The target was nitrogen regulatory protein P-II.

Target sequence: MQGYKLIAAIVPKGAAGRVMDAAREAGAEGGTILMARGTGVHEARRFFGITISSERELIVILTEQEKREAILDAVVRAGRLDEPARGIAFVLAVEEVTGIVHREEG

Starting minibinder: SAFLLAVRVIKGLAEQIFGFEATLEIISPTRARIRLRDKETGKRYILDLTLKDGIVDIEFSYDNN

Predicted starting complex, target first:
């Protein structure tokens, strides 16, 4: 039982570097940063709790459960994600571990 | 892939945080669709996700069918 979790955050464009640095200081071994952009009906975009009408950065960090709380706290603080409409951070269950056990998945 | 990881994260956000029923269809290495149903209201949405120039482009629409 490996006890891994995915920590994910949607942050304003330009914030991902600072957020990832804070996550590493809190114990993250690394993560993936992707650009994302939303279009379409305004009402559907509200289910993220934010408006994604401009580019956002998606940060995904795979971590051991023991480190989850510290890393999540660092992400939330660095991204100021407790402020309204700034973004969101969350934890997802991992059905399988990829990339940590295998060098490559291709 | 990084795109498929992003798609799964978005599906997880919809399901685990916002309480949607979500079904995922992987169309290609750069295209996916997530159909959402709000459990409380019954309203349905479609998210069309495309990897385009290194950006995950998410188009939100109503699912009226």
């Amino acid at each position: 039982m490996q006890g891994y979790k995915l920590i994910a955050a949607i942050v304003p464009k330009g914030a991902a570097g600072r957020v990832m640095d804070a996550a590493r200081e809190a114990g993250a071994e690394g993560g993936t940063i992707l650009m994302a952009r939303g279009t379409g009906v305004h009402e559907a975009r509200r289910f993220f709790g934010i408006t994604i009408s401009s580019e956002r950065e998606l940060i995904v960090i795979l971590t051991e459960q023991e480190k989850r709380e510290a890393i999540l706290d660092a992400v939330v603080r660095a991204g100021r994600l407790d402020e309204p409409a700034r973004g969101i951070a969350f934890v997802l269950a991992v059905e399988e571990v990829t990339g940590i056990v295998h060098r490559e998945e291709g | 892939s990084a795109f498929l990881l992003a798609v799964r994260v978005i599906k997880g956000l919809a399901e685990q945080i916002f309480g949607f029923e979500a079904t995922l269809e992987i169309i290609s290495p750069t295209r996916a669709r997530i159909r959402l149903r709000d459990k409380e209201t019954g309203k349905r949405y479609i998210l069309d996700l495309t990897l385009k120039d290194g950006i995950v482009d998410i188009e939100f629409s109503y699912d009226n069918n």

All structures and binding effects described here were computed rather than measured, and they may be mistaken.

## Variant 1: L36W

L36W enlarged binder Leu36, a strand 2 residue that rested against target Phe47. Swapping in tryptophan left a far weaker predicted binder, so the starting design remained the template, the best design so far and the base for further edits. The variant could not be placed reliably on the target. The indole was probably too bulky for the space beside Phe47.

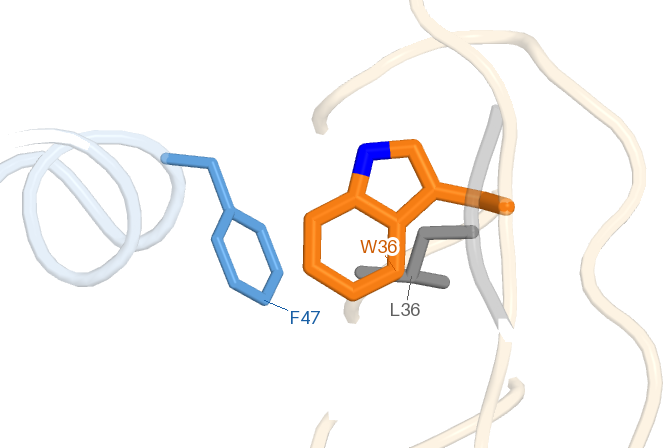
L36W overlaid on the template's pose near target Phe47, with the old side chain gray, the new one orange and target residues blue. In every panel, a dashed line is a polar contact in that particular model; a bond that most other predictions lack is treated as absent in the text.

## Variant 2: V9I

V9I added one carbon to binder Val9, which sat in helix 1 among target Ala8, Val60, Phe90 and Leu92. When it came to this edit, predicted binding got worse, and valine stayed. No dependable binding mode emerged, suggesting that this hydrophobic pocket had little room to spare.

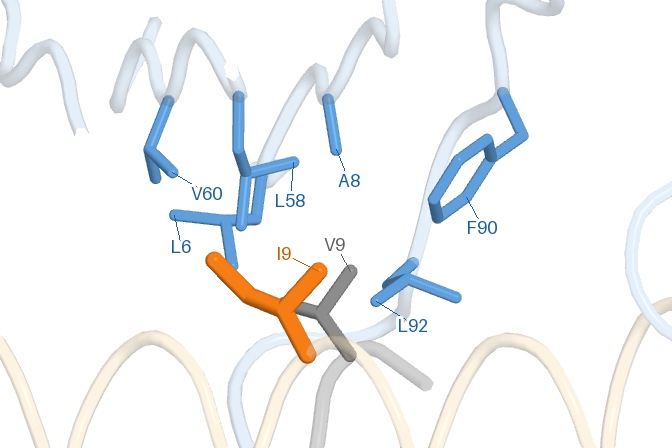
V9I among target Ala8, Val60, Phe90 and Leu92.

## Variant 3: G12I

G12I gave a side chain to binder Gly12, where helix 1 just grazed target Leu92. In this model, the edit appeared to leave the design worse at binding, and it was dropped. The bound arrangement was uncertain. Glycine may have allowed a close approach of the helix that a branched side chain obstructed.

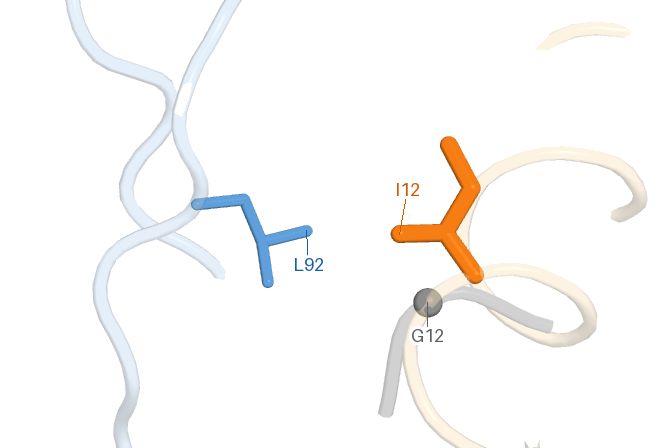
G12I beside target Leu92.

## Variant 4: I58D and Y62N

Both edits fell in binder strand 4. Ile58 had formed backbone hydrogen bonds with target Arg37 and Thr39, while Tyr62 lay against target Val41 and hydrogen-bonded to Glu43. Swapping in the pair gave a much weaker predicted binder, and neither was kept. No trustworthy complex emerged. Aspartate and asparagine both favor strands poorly and may have loosened the backbone pairing, though their effects could not be separated.

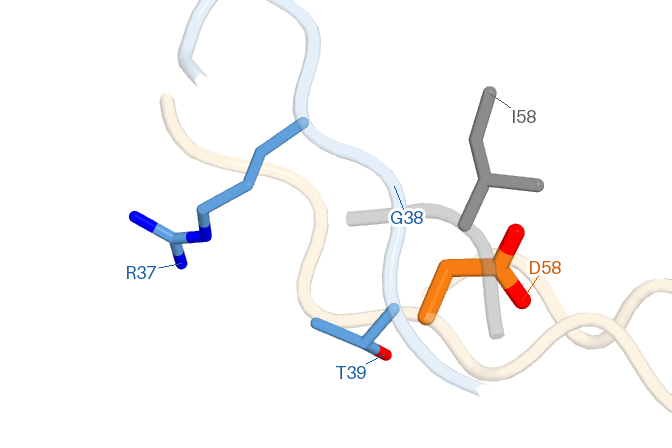
I58D overlaid on the template's pose beside target Arg37, Gly38 and Thr39.

## Variant 5: L47N and F60M

These edits replaced two binder residues touching target Phe47: Leu47 in strand 3 and Phe60 in strand 4. Phe60 also met target Gly38, Ala44 and Phe48, and paired its backbone with Thr39 and Val41. With the two together, predicted binding got far worse, and the template stood. The new contacts were unresolved. Adding a polar amide while removing a ring plausibly disrupted the hydrophobic cluster around the target's phenylalanines.

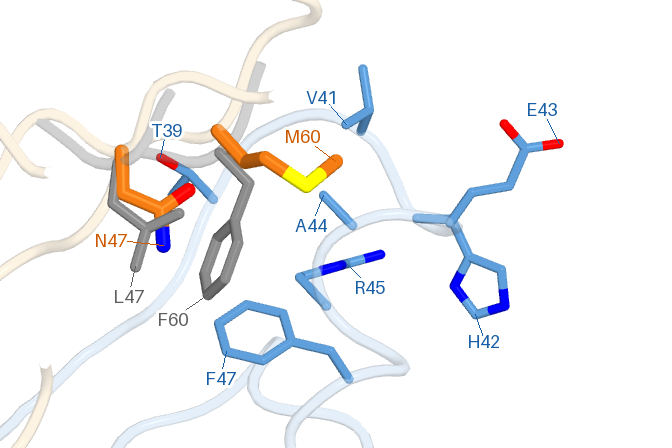
F60M and L47N overlaid on the template's pose near target Val41, Ala44 and Phe47.

## Variant 6: L13T and Q16R

In binder helix 1, these edits replaced Leu13, which touched target Phe90, and Gln16, which touched target Leu92. In the model, they appeared to leave the design worse at binding, and both were discarded. Its placement was uncertain. Threonine may have weakened the helix, or arginine's charge may have suited the nonpolar patch poorly.

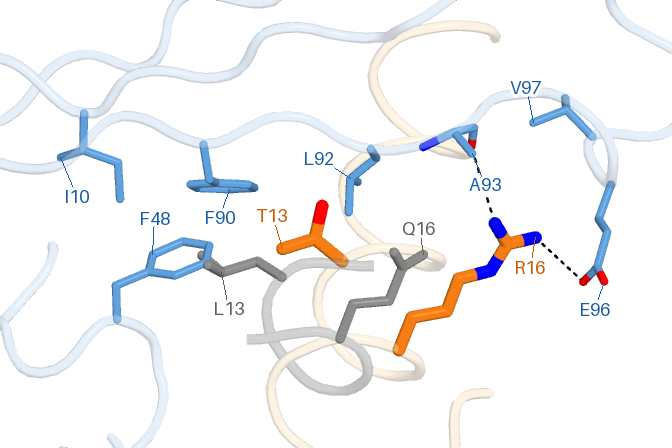
L13T and Q16R near target Phe90, Leu92 and Glu96.

## Variant 7: D57Y

D57Y replaced binder Asp57, which formed a salt bridge from strand 4 to target Arg37. Swapping in tyrosine left a far weaker predicted binder, so the template was unchanged. No reliable pose was found. The edit both removed a charge and added a large ring, so the lost salt bridge was not necessarily the cause.

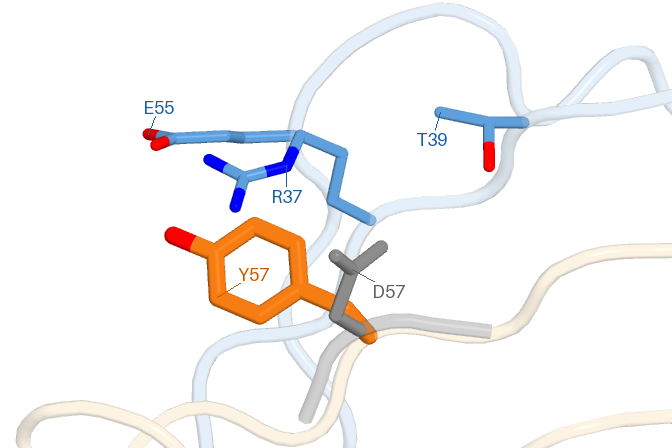
D57Y overlaid on the template's pose near target Arg37, Thr39 and Glu55.

## Variant 8: Y62F

Y62F removed the hydroxyl from binder Tyr62, the strand 4 residue that touched target Val41 and hydrogen-bonded to Glu43. Here predicted binding got far worse, and tyrosine stayed. The complex was too uncertain to assign contacts. Since the ring remained, the hydroxyl probably mattered in this template, perhaps through its bond to Glu43.

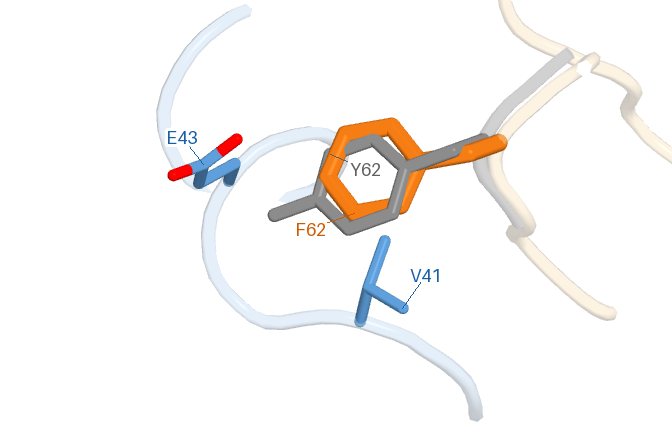
Y62F beside target Val41 and Glu43.

## Variant 9: L5K

L5K put a charge in binder helix 1, where Leu5 had leaned on target Val60. In this model, lysine appeared to leave the design far worse at binding, and it was not kept. The variant had no well-defined position on the target, likely because burying a charge against a nonpolar surface is costly.

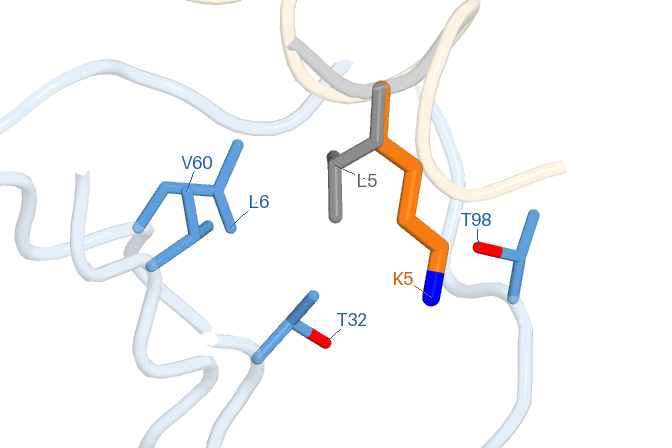
L5K overlaid on the template's pose near target Leu6, Thr32 and Val60.

## Variant 10: F18W

F18W enlarged binder Phe18, which lay in helix 1 against target Phe47 and Phe48. Swapping in tryptophan gave a stronger predicted binder, which became the template.

Trp18 kept both contacts and added a hydrogen bond to the backbone of target Phe47. Elsewhere, target Glu43 gained a hydrogen bond from binder Tyr45 and close contact with binder Tyr62. The indole likely helped by preserving the aromatic packing while supplying a donor that phenylalanine lacks.

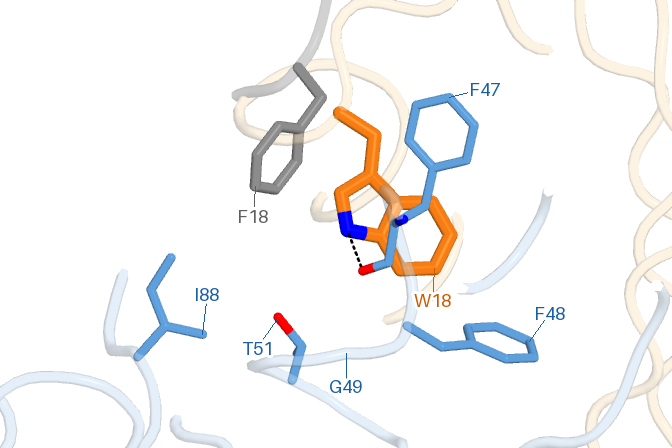
F18W near target Phe47, Phe48 and Ile88.

## Variant 11: I10Y and I17K

These helix 1 edits replaced binder Ile10, which only brushed target Ile52 and Leu58, and binder Ile17, which rested on target Ile88. When it came to this pair, predicted binding got better, and both joined F18W in the template.

Tyr10 reached target Ile10, Lys17 kept the Ile88 contact, and binder Phe60 gained contact with target Val41. Tyrosine may have filled unused space, while lysine's long hydrocarbon stem could have stood in for isoleucine. Neither edit was tested alone.

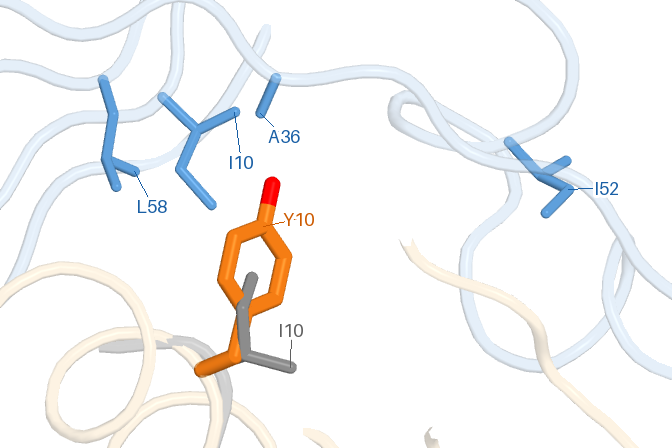
Binder edit I10Y among target Ile10, Ala36, Ile52 and Leu58.

## Variant 12: S1G, K11R and E59P

Binder Ser1, at the terminus, and Lys11, in helix 1, had no lasting target contact, and Glu59 in strand 4 only skimmed target Thr39. In the model, the three edits appeared to leave the design far worse at binding, and none was kept.

Gly1 grazed target Glu104 and Glu105, Arg11 found no stable partner, and Pro59 still skimmed Thr39. These contacts did not explain the loss. Proline, which lacks a backbone NH, may have destabilized the strand that paired with the target.

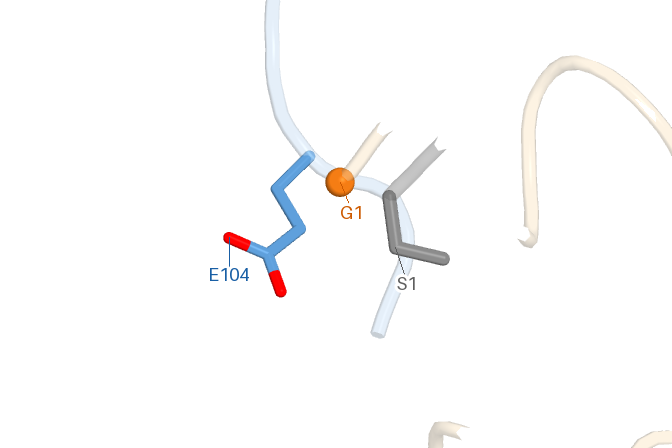
S1G near target Glu104.

## Variant 13: I55V, V56Q and F60S

All three edits lay in binder strand 4. Ile55 had touched target Met35, Ala36 and Arg37, while Val56 met Ala36 and paired its backbone with Met35 and Arg37. Phe60 had paired with target Thr39 and Val41 and nestled among Val41, Ala44, Phe47 and Phe48.

Swapping in the three left a far weaker predicted binder, and the template stood. No convincing pose remained. Losing the large ring was a plausible cause, though the other edits may have contributed.

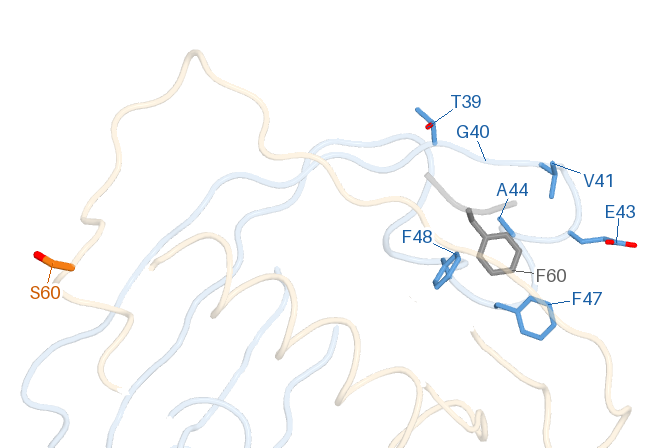
F60S overlaid on the template's pose near target Val41, Ala44, Phe47 and Phe48.

## Variant 14: R8Q and Y10A

These edits shortened two residues in binder helix 1. Arg8 had hydrogen-bonded to the backbone of target Glu96 and lain along Val97, and Tyr10 had touched target Ile10. With this pair, predicted binding got far worse, and both edits were dropped.

Gln8 merely brushed target Leu92, and Ala10 made no persistent contact. The helix seemed to have lost two anchors that depended on side-chain reach.

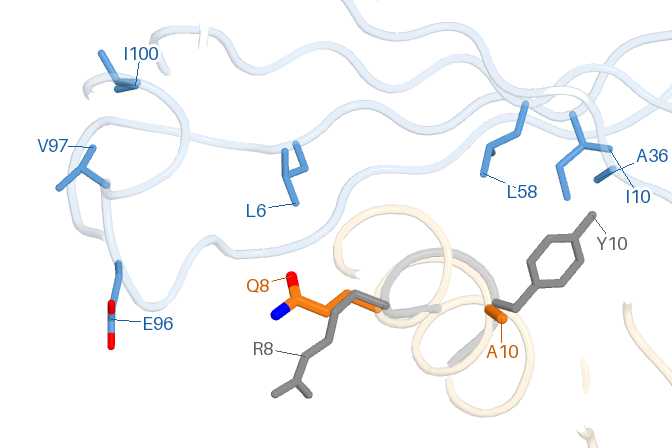
R8Q and Y10A near target Ile10, Glu96 and Val97.

## Variant 15: L13A, D57H and I58V

Binder Leu13 in helix 1 had touched target Ile88 and Phe90. In strand 4, Asp57 had made the salt bridge to target Arg37, and Ile58 had paired with the backbone of Arg37 and Thr39. In this model, the three edits appeared to leave the design far better at binding, and all entered the template.

Ala13 still met Phe90, His57 only grazed Arg37, and Val58 kept the backbone bonds. Binder Trp18 gained target Ile88, and binder Tyr10 gained target Ala36. Binder Val9 traded target Leu58 and Phe90 for Ile10, while binder Ala2 lost target Leu34. A smaller residue 13 may have let the helix settle differently, but no single edit could be credited. The salt bridge was evidently dispensable in this combination.

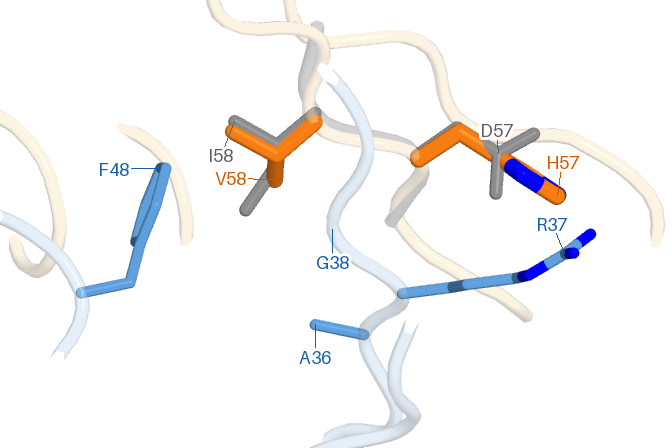
I58V and D57H near target Ala36, Arg37, Gly38 and Phe48.

## Variant 16: L5I, A6Q and F60L

In binder helix 1, Leu5 had rested on target Thr32 and Val60, and Ala6 had lightly touched target Leu34 and Leu58. Phe60, besides its strand pairing, had contacted target Val41, Ala44 and Phe48. Swapping in the three gave a much weaker predicted binder, and none was retained.

The variant could not be positioned with confidence. Isoleucine and leucine preserved the nonpolar character, so their shapes may have fitted poorly, or glutamine may have crowded the helix face.

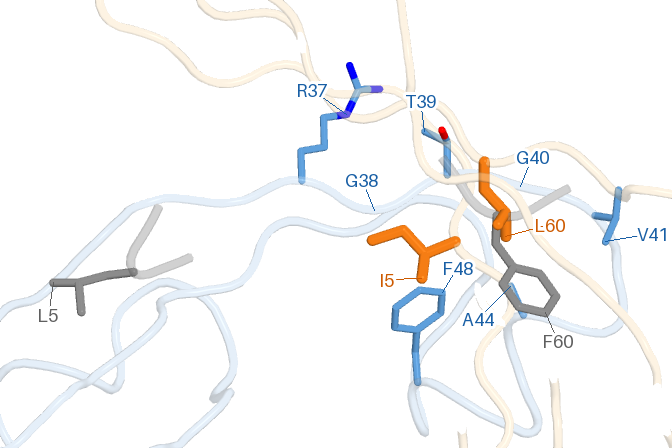
F60L and L5I overlaid on the template's pose, with target Val41, Ala44 and Phe48.

## Variant 17: A13G

A13G removed the methyl group with which binder Ala13 touched target Phe90. When it came to glycine here, predicted binding got far worse, and alanine stayed. No clear binding mode remained. Glycine probably cost both a small hydrophobic contact and some of the stability of helix 1.

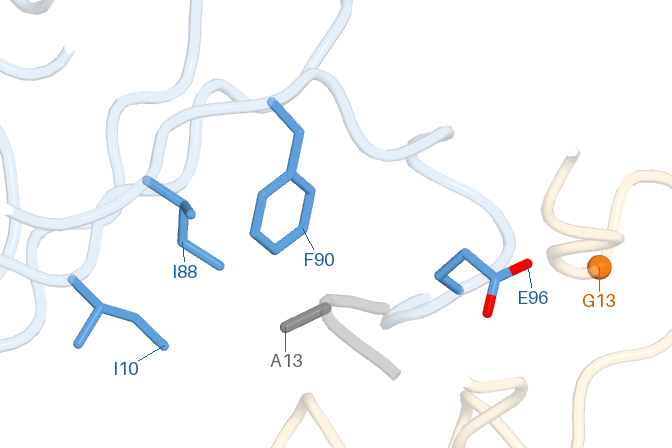
A13G overlaid on the template's pose near target Ile10, Ile88 and Phe90.

## The final design and what the predictions favored

Variant 15 was the best overall and was predicted to bind far better than the start, with a confidently modelled interface. It carried I10Y, L13A, I17K, F18W, D57H and I58V.

Final sequence: SAFLLAVRVYKGAAEQKWGFEATLEIISPTRARIRLRDKETGKRYILDLTLKDGIVHVEFSYDNN

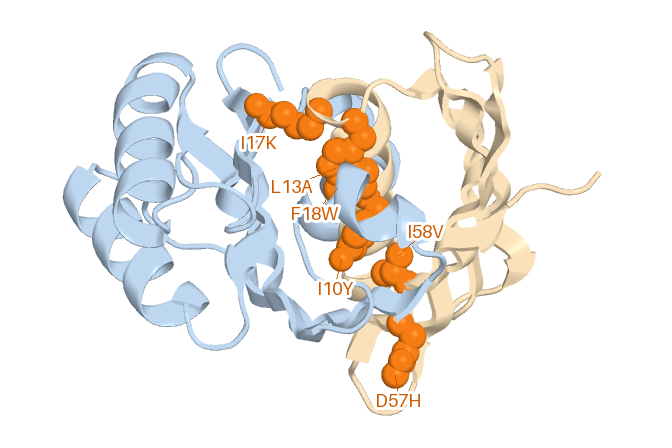
The final complex, with the target pale blue, the binder pale orange and side chains changed from the start as orange spheres.

The predictions favored a closely fitted helix against the target's hydrophobic sheet. Binder Leu5 covered target Thr32 and Val60, Val9 met target Ala8 and Ile10, and Ala13 met target Phe90, with glycine preferred to isoleucine at binder position 12. Longer side chains suited the surrounding positions: Arg8 reached target Glu96 and Val97, Tyr10 reached target Ile10, Ala36 and Leu58, and Lys17 lay across target Ile88 and Phe90 while bonding to the backbone of Ala89. Trp18, an aromatic hydrogen-bond donor beside target Phe47 and Phe48, was the only gain traced to a single edit.

They also favored an intact edge strand, with binder Val56, Val58 and Phe60 pairing along the target backbone from Met35 to Val41. Every variant that replaced binder Phe60 or Tyr62 fared far worse, although Phe60 was never edited alone, and the final hydrogen bond to target Glu43 came from Tyr45 rather than Tyr62.

On the binder, the predictions argued against lysine at position 5, extra bulk at 9, 12 or 36, glycine at 13 and tyrosine at 57. Less directly, combined edits argued against shortening residues 8 and 10, or putting proline or small polar residues into the strand at positions 58 to 60.